# Swapping side chains in an antibody Fv against molybdopterin synthase

The starting design is an antibody Fv modelled across a helix, a neighbouring strand and a loop of the molybdopterin synthase catalytic subunit from Chlorobiaceae. All structures and binding effects here come from computation, not from experiments.

Target: MISAHITIDRIDSWEFDMAASGSLGAELRFNGIVRDMEAGNRIGALHYEHYEGMAEQELRRIAGMAVERFSLEALHCVHRVGSIPVGESAVVVLVRSKHRGESLQALAWFMDELKQVVPIWKVGSSPA

Starting design: VH: QITLKESGPTLVKPTQTLTLTCTFSGFELVNIDDGISWIRQPPGKALEWLASINDFGLEFYNPSLKSRLTVTKDTSKNQVVLTMTNMDPVDTATYYCARSVDDVLLYWGQGTLVTVSS VL: DIQMTQSPSSLSTSVGDRVTITCRASQDIFRKLAWYQQKPGKAPKLLIYDARSRASGVASRFSGSGSGTDFTFTISSLQPEDVATYFCQQFRRRPYTFGQGTKLEIK

The predicted pose of the binder on its target:
């Protein structure tokens, strides 16, 4: 089970639609939160752009790869673009598996792949 | 205060294995987006990325050198270790470890020159 | 692999002059480019990240511009302490690769 979304809206409390399952032993939710420091500079917001269409497509593709590679039950992801204030989430990932090891490893792998292949990038920041 | 320091042999013979240790302080290995990278610079030449290990232990290698490289970490000692097999005179370079923060090499060690010679 | 081509390879100019160094990526790297300064016998120091953003403590005479494949590094008014080699580096995709460097000297 996978889903992938890109939005300009706040995602901090994003809820994914998921079926109940008796075989799940782990669920991990990760919020990638914008911090107030960037390379030693104090900031108030980060600004993101994306390659429309392709970014969501690539996000969905690597979600599928994660499910296969780590034998997950599910990986769901939403990434925010536009202006994201400090303290708000830029990305939310939810991972489900039988055991916690798969979910922990999958999250680490997925976040690295996102950075490597998904065309979402910072275009600047606002001062604090 | 963030510091990194490379240590290991300064002279190795061809075919030998090089082992370099990066000892760091001033940060913890707790950020999935951060890591330690190894970079080398032959005298008068461009920098070359060798390998990285992220804070959660995922290892990444330059494909051109992957069969020769191993990177590991020992969090209890604040150390990251690079091993490079089958050294050759063309591998003579200054070797650096650096802290990757948000995908950039923000903090660098001073480097250690390794000479590969008979 | 993403190849980074930097020019010029060396540059000699006067204190107070404007310095421009260019870097070209073999494929689109968006803004995932960094500029480093390396003084003789020293490790590189990060000056510019994300193509245009100055790292903390970096003098305002240093700037970067560009996106996609073509990038420019500028020193608005050269100072004596700016004698160094300057490198670009892409961090879009592994293996992370560097330009061959530009050695900057004062006449």
């Amino acid at each position: 089970m996978i889903s992938a979304h890109i939005t300009i809206d706040r995602i901090d409390s994003w809820e994914f639609d998921m079926a109940a399952s008796g075989s799940l032993g782990a669920e991990l939710r990760f919020n990638g939160i914008v911090r107030d420091m960037e390379a030693g500079n104090r900031i108030g917001a980060l600004h993101y752009e994306h390659y429309e269409g392709m970014a969501e497509q690539e996000l969905r593709r690597i979600a599928g790869m994660a499910v296969e590679r780590f034998s997950l039950e599910a990986l769901h992801c939403v990434h925010r673009v536009g202006s994201i204030p400090v303290g708000e989430s830029a990305v939310v990932v939810l991972v489900r598996s039988k055991h916690r090891g798969e979910s922990l490893q999958a999250l680490a792998w997925f976040m690295d792949e996102l950075k490597q292949v998904v065309p979402i990038w910072k275009v600047g920041s606002s001062p604090a | 205060q963030i510091t990194l320091k490379e240590s290991g042999p300064t002279l190795v013979k061809p075919t030998q294995t090089l082992t370099l240790t990066c000892t760091f302080s001033g940060f913890e290995l707790v950020n999935i987006d951060d890591g330690i990278s190894w970079i080398r610079q032959p005298p008068g030449k461009a920098l070359e990325w060798l390998a990285s290990i992220n804070d959660f232990g995922l290892e990444f290698y330059n494909p051109s050198l992957k069969s020769r490289l191993t990177v590991t970490k020992d969090t209890s000692k604040n150390q990251v270790v690079l091993t490079m097999t089958n050294m050759d005179p063309v591998d003579t370079a200054t070797y650096y470890c650096a802290r990757s923060v948000d995908d950039v090499l923000l903090y660098w060690g001073q480097g250690t020159l390794v000479t590969v010679s008979s | 692999d993403i190849q980074m081509t930097q020019s010029p390879s060396s540059l000699s100019t006067s204190v107070g002059d404007r310095v421009t160094i260019t870097c070209r990526a073999s494929q689109d790297i968006f803004r995932k480019l960094a500029w480093y300064q390396q003084k003789p016998g020293k490790a590189p120091k990060l000056l510019i990240y994300d193509a245009r953003s100055r790292a903390s403590g970096v003098a305002s005479r240093f700037s970067g511009s560009g996106s996609g494949t073509d990038f420019t590094f500028t020193i608005s008014s050269l100072q004596p302490e700016d004698v160094a080699t300057y490198f670009c580096q892409q961090f879009r995709r592994r293996p992370y690769t560097f330009g061959q460097g530009t050695k900057l000297e004062i006449k």

Residues are numbered sequentially along each chain, and antibody residues are labelled heavy or light.

On the target helix, heavy Ile32 and Leu58 rest against Ala108, while heavy Asp33 and Asp103 form salt bridges with Lys115. Light Arg94 pairs with target Asp112 and joins light Arg92 and Tyr96 around target Gln116. Along the strand, light Phe30 and Arg31 cover target Trp121, and light Asp50 pairs with target Lys122. Light Tyr49 and Ser56 meet the target loop from Glu38 to Asn41.

Each step is compared with the parent, the best design up to that point.

## 1. Heavy position 56

Swapping heavy phenylalanine 56 to tryptophan is predicted to improve binding greatly. In CDR-H2, the phenylalanine only grazes target Ala108, whereas tryptophan settles against it. Alanine's small side chain leaves room on the helix surface, which the larger indole probably fills better. This variant becomes the parent.

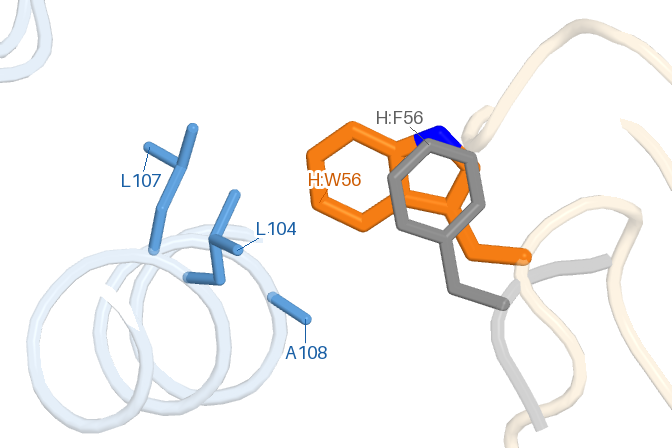
Heavy phenylalanine 56 (gray) to tryptophan (orange), with target Leu104, Leu107 and Ala108 in blue. Dashes in these pictures mark polar contacts in a single prediction; the text goes by what most predictions agree on, which may be fewer bonds.

## 2. Heavy 106, light 31 and light 92

With heavy leucine 106 to phenylalanine, light arginine 31 to isoleucine and light arginine 92 to serine, the design ranks far lower. In the parent, heavy Leu106 touches target Ala39, light Arg31 lies on target Trp121 and Val123, and light Arg92 hydrogen-bonds to the backbone of target Gln116 and Val117. The variant cannot be placed reliably. Serine may be too short for those backbone bonds, but no single swap can be blamed. All three are dropped.

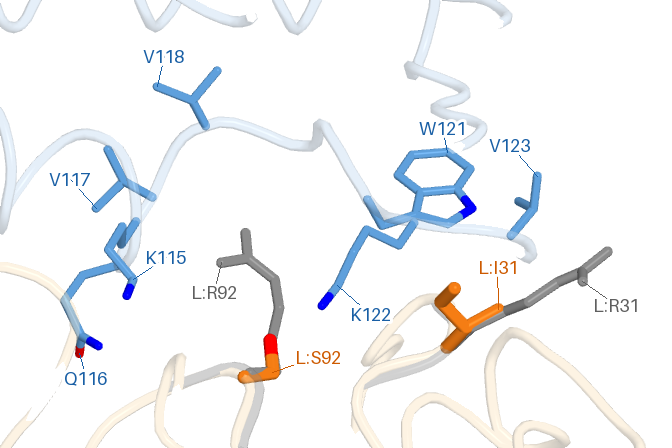
Light arginine 92 to serine and arginine 31 to isoleucine, overlaid on the parent's pose, near target Gln116, Val117, Trp121 and Val123.

## 3. Light position 93

Light arginine 93 to lysine is predicted to boost binding. This CDR-L3 residue gives up a hydrogen bond to the backbone of target Gln116 and now only brushes it. Elsewhere, heavy Asp102 gains a salt bridge with target Lys115, so the benefit may be indirect. The lysine is carried forward.

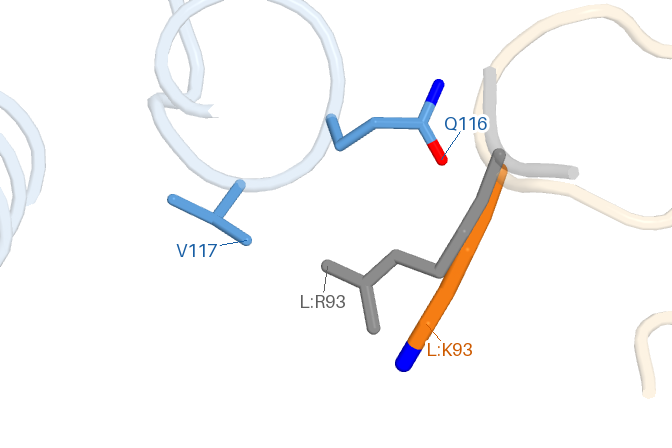
Light arginine 93 to lysine, beside target Gln116 and Val117.

## 4. Heavy position 32

Predicted binding is reduced by heavy isoleucine 32 to phenylalanine. Both side chains reach target Ala108 and Met111 from CDR-H1, but neighbouring heavy Asp33 loses its backbone hydrogen bond to target Lys115. The ring may nudge the loop without finding a new partner. Isoleucine stays.

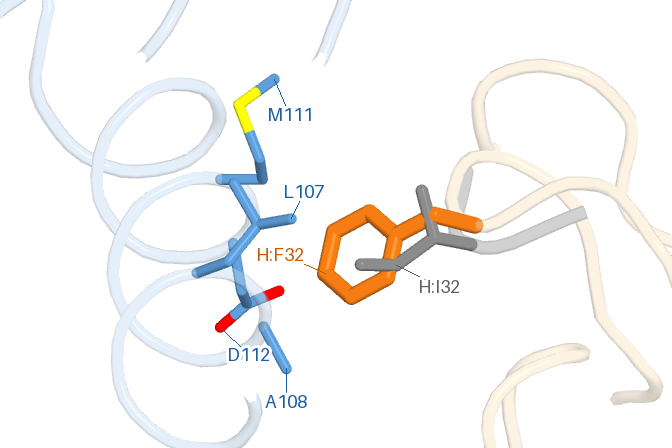
Heavy isoleucine 32 to phenylalanine, with target Leu107, Ala108, Met111 and Asp112.

## 5. Light position 54

Light arginine 54 to leucine leaves predicted binding essentially unchanged. This CDR-L2 position bonds to target Asn41 through its backbone, which leucine supplies equally well. Light Ser56 loses a backbone hydrogen bond to the same asparagine, at little apparent cost. The parent is retained.

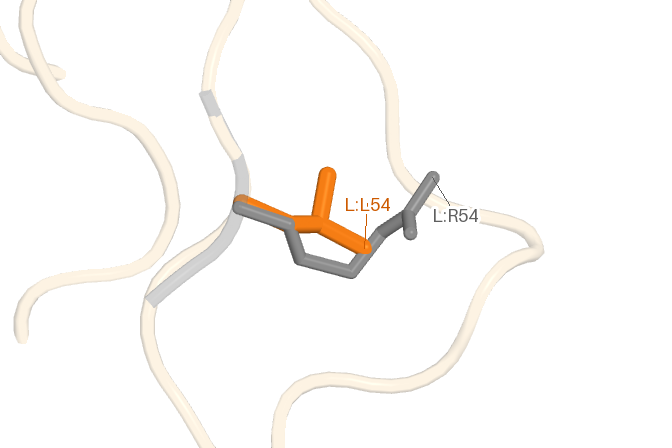
Light arginine 54 to leucine, with no target residue near enough to draw.

## 6. Light position 94

After light arginine 94 to histidine, the design is expected to be a much weaker binder. The arginine forms a salt bridge with target Asp112 and lies against Gln116, and the variant has no dependable binding geometry. Histidine is shorter and mostly neutral, so loss of the charge pair is a likely cause. Arginine stays.

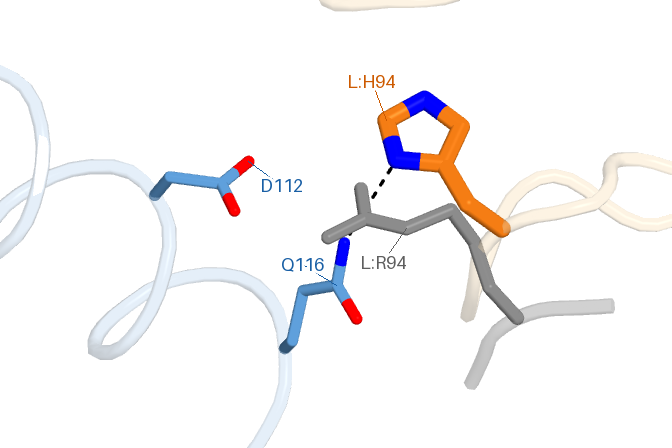
Light arginine 94 to histidine, near target Asp112 and Gln116.

## 7. Heavy position 102

Heavy aspartate 102 to tyrosine is predicted to impair binding severely. From CDR-H3, the aspartate pairs with two target lysines, Lys115 and Lys122. Where the variant sits is uncertain, but a bulky neutral ring cannot make either salt bridge and may crowd the site. The swap is discarded.

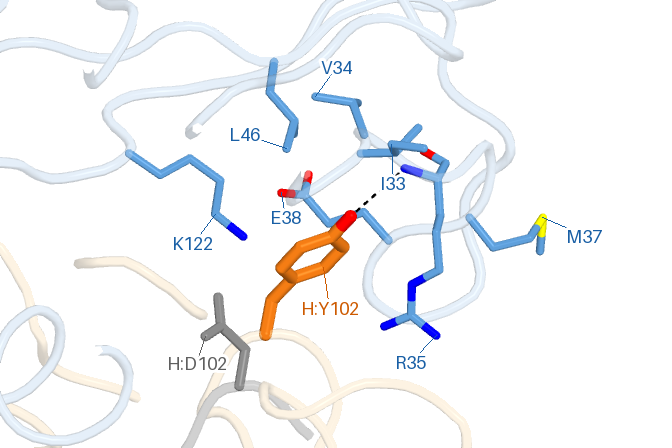
Heavy aspartate 102 to tyrosine, with target residues including Arg35, Glu38 and Lys122.

## 8. Heavy 58, heavy 60 and light 50

Combining heavy leucine 58 to valine, heavy phenylalanine 60 to tyrosine and light aspartate 50 to leucine sharply reduces predicted binding. In the parent, these residues contact target Ala108, Asp112 and Lys122, respectively. No trustworthy complex emerges for the variant. Removing light Asp50 should ease repulsion from target Glu38, but it also sacrifices the salt bridge to Lys122. That trade may be poor, though the heavy swaps could also be responsible. None is kept.

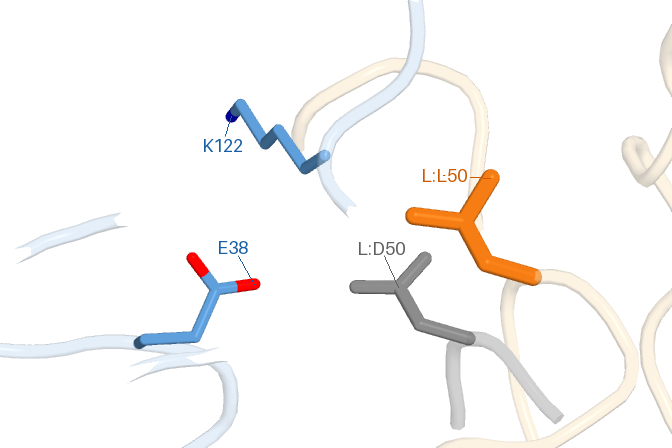
Light aspartate 50 to leucine, with target Glu38 and Lys122.

## 9. Heavy 57, light 31 and light 54

The variant carrying heavy glycine 57 to aspartate, light arginine 31 to methionine and light arginine 54 to leucine ranks higher. Light Met31 loses arginine's hydrogen bond to the backbone of target Val123, but still covers Trp121 and Val123, a surface suited to its flexible, nonpolar chain. Heavy Asp57 makes no lasting contact, and light Leu54 keeps its backbone bond.

Meanwhile, heavy Trp56 gains contact with target Phe30, heavy Ile32 loosens from the helix, and heavy Asp33 loses its backbone bond to target Lys115. The light 54 swap was neutral alone, but credit cannot be assigned to any one change. All three enter the parent.

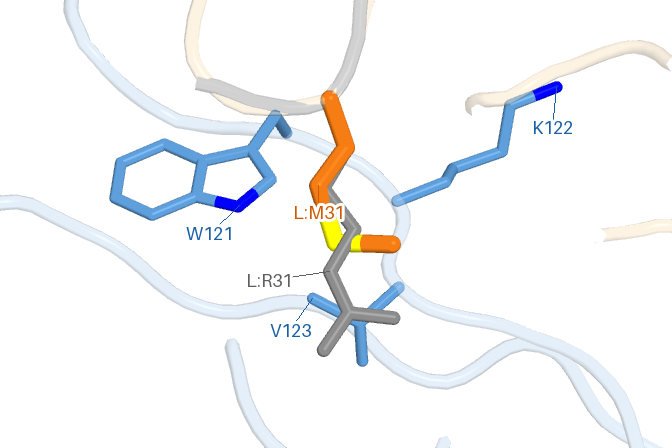
Light arginine 31 to methionine, beside target Trp121, Lys122 and Val123.

## 10. Heavy 58, light 92 and light 94

Together, heavy leucine 58 to arginine, light arginine 92 to histidine and light arginine 94 to serine are predicted to diminish binding greatly. The swaps put a charge where leucine meets target Ala108 and remove both arginines that grip the helix around target Gln116. The new contacts cannot be modelled with confidence, though the result agrees with steps 2 and 6. The parent stands.

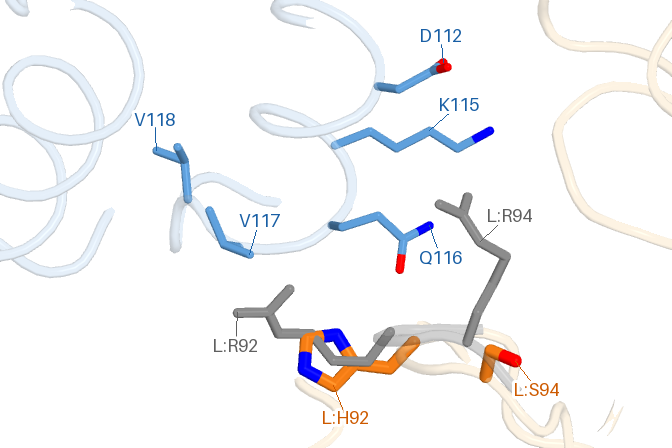
Light arginine 92 to histidine and arginine 94 to serine, near target Asp112, Gln116 and Val117.

## 11. Heavy position 32 in the current parent

Heavy isoleucine 32 to phenylalanine, repeated in this background, again ranks lower. Isoleucine now only skims target Ala108 and Met111, and the ring restores that packing. Light Tyr49 also gains a hydrogen bond to target Asn41. However, heavy Asp34 loses its salt bridge with target Arg35, and heavy Trp56 leaves target Phe30. These losses seem to outweigh the gains, and isoleucine remains.

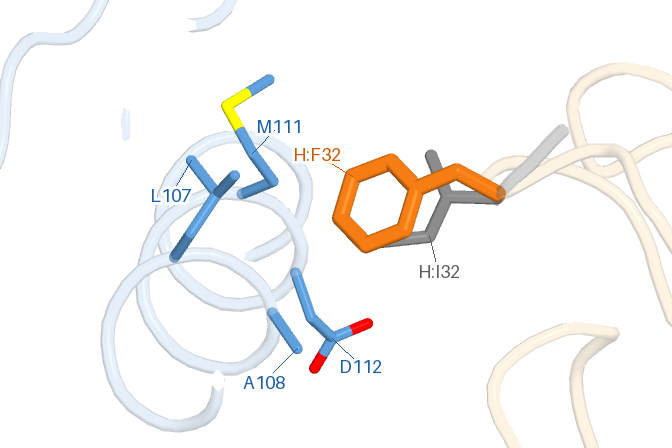
Heavy isoleucine 32 to phenylalanine, shown with target Leu107, Ala108, Met111 and Asp112.

## 12. Light position 33

Predicted binding is about the same after light leucine 33 to valine. Neither side chain has a steady contact with the target, and CDR-L1 apparently tolerates the smaller one. The swap is not adopted.

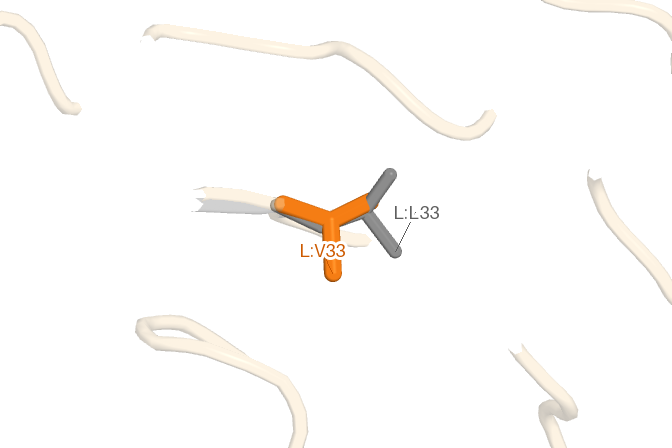
Light leucine 33 to valine, with no target residue within drawing range.

## 13. Heavy position 55

Heavy aspartate 55 to glycine is expected to give a far weaker binder. Neither residue contacts the target steadily, yet heavy Trp56 comes off target Phe30, heavy Leu58 leaves target Ala108, and heavy Asp34 loses target Arg35. Light Tyr49 gains a bond to target Asn41. Aspartate may support the shape of CDR-H2, which flexible glycine could loosen. The parent keeps it.

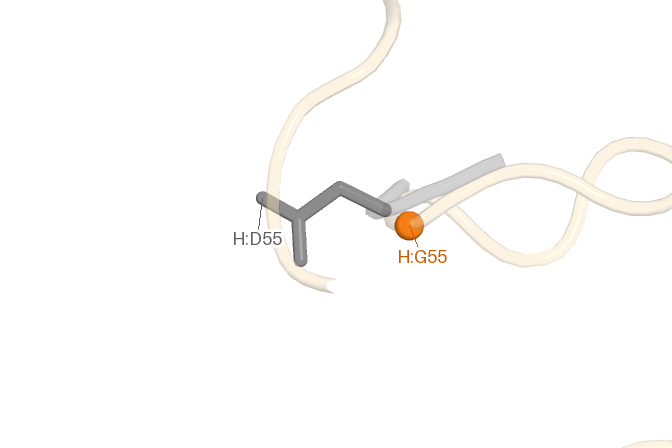
Heavy aspartate 55 to glycine, with no target residue close enough to show.

## 14. Light positions 30, 55 and 92

With light phenylalanine 30 to tyrosine, light alanine 55 to isoleucine and light arginine 92 to methionine, predicted binding is strongly reduced. The tyrosine still covers target Pro119 and Trp121, and the isoleucine sits more firmly on target Ala39. Methionine, however, loses arginine's hydrogen bonds to the backbone of target Gln116 and Val117.

Elsewhere, light Lys32 and Tyr49 gain hydrogen bonds, while heavy Trp56, heavy Leu58 and light Lys32 each lose a packing contact. The missing arginine is a plausible cause, although it is never swapped alone. The variant is set aside.

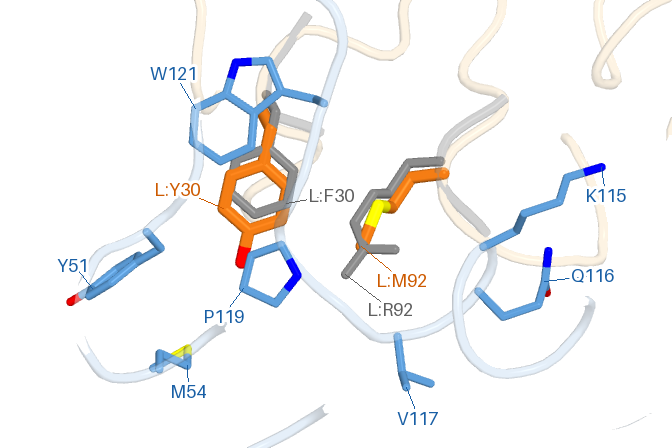
Light phenylalanine 30 to tyrosine and arginine 92 to methionine, near target Gln116, Val117, Pro119 and Trp121.

## What this target wants

The best design is the parent from step 9, which ranks far higher than the start and has a confidently predicted interface. It carries heavy Trp56 and Asp57 with light Met31, Leu54 and Lys93.

Final design: VH: QITLKESGPTLVKPTQTLTLTCTFSGFELVNIDDGISWIRQPPGKALEWLASINDWDLEFYNPSLKSRLTVTKDTSKNQVVLTMTNMDPVDTATYYCARSVDDVLLYWGQGTLVTVSS VL: DIQMTQSPSSLSTSVGDRVTITCRASQDIFMKLAWYQQKPGKAPKLLIYDARSLASGVASRFSGSGSGTDFTFTISSLQPEDVATYFCQQFRKRPYTFGQGTKLEIK

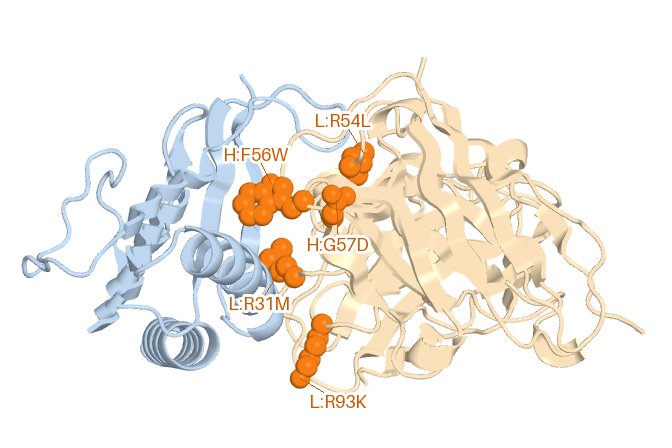
The final complex, with the target pale blue, the binder pale orange and side chains that differ from the start as orange spheres.

The predictions favor a large aromatic at heavy 56, where tryptophan covers target Phe30, Leu107 and Ala108. Nonpolar side chains at light 30 and 31 suit the surface around target Trp121.

They also favor matched charges. Heavy Asp33, Asp102 and Asp103 surround target Lys115, heavy Asp102 and light Asp50 meet target Lys122, and heavy Asp34 pairs with target Arg35. Arginine is preferred at light 94, facing target Asp112, and probably at light 92, where it bonds to the backbone at the helix end.

Light 33 and 54 tolerate the swaps tried. The changes to avoid for predicted binding are removing the charge at heavy 102 or light 94, enlarging heavy 32 to phenylalanine, and placing glycine at heavy 55, which matters even without a steady target contact.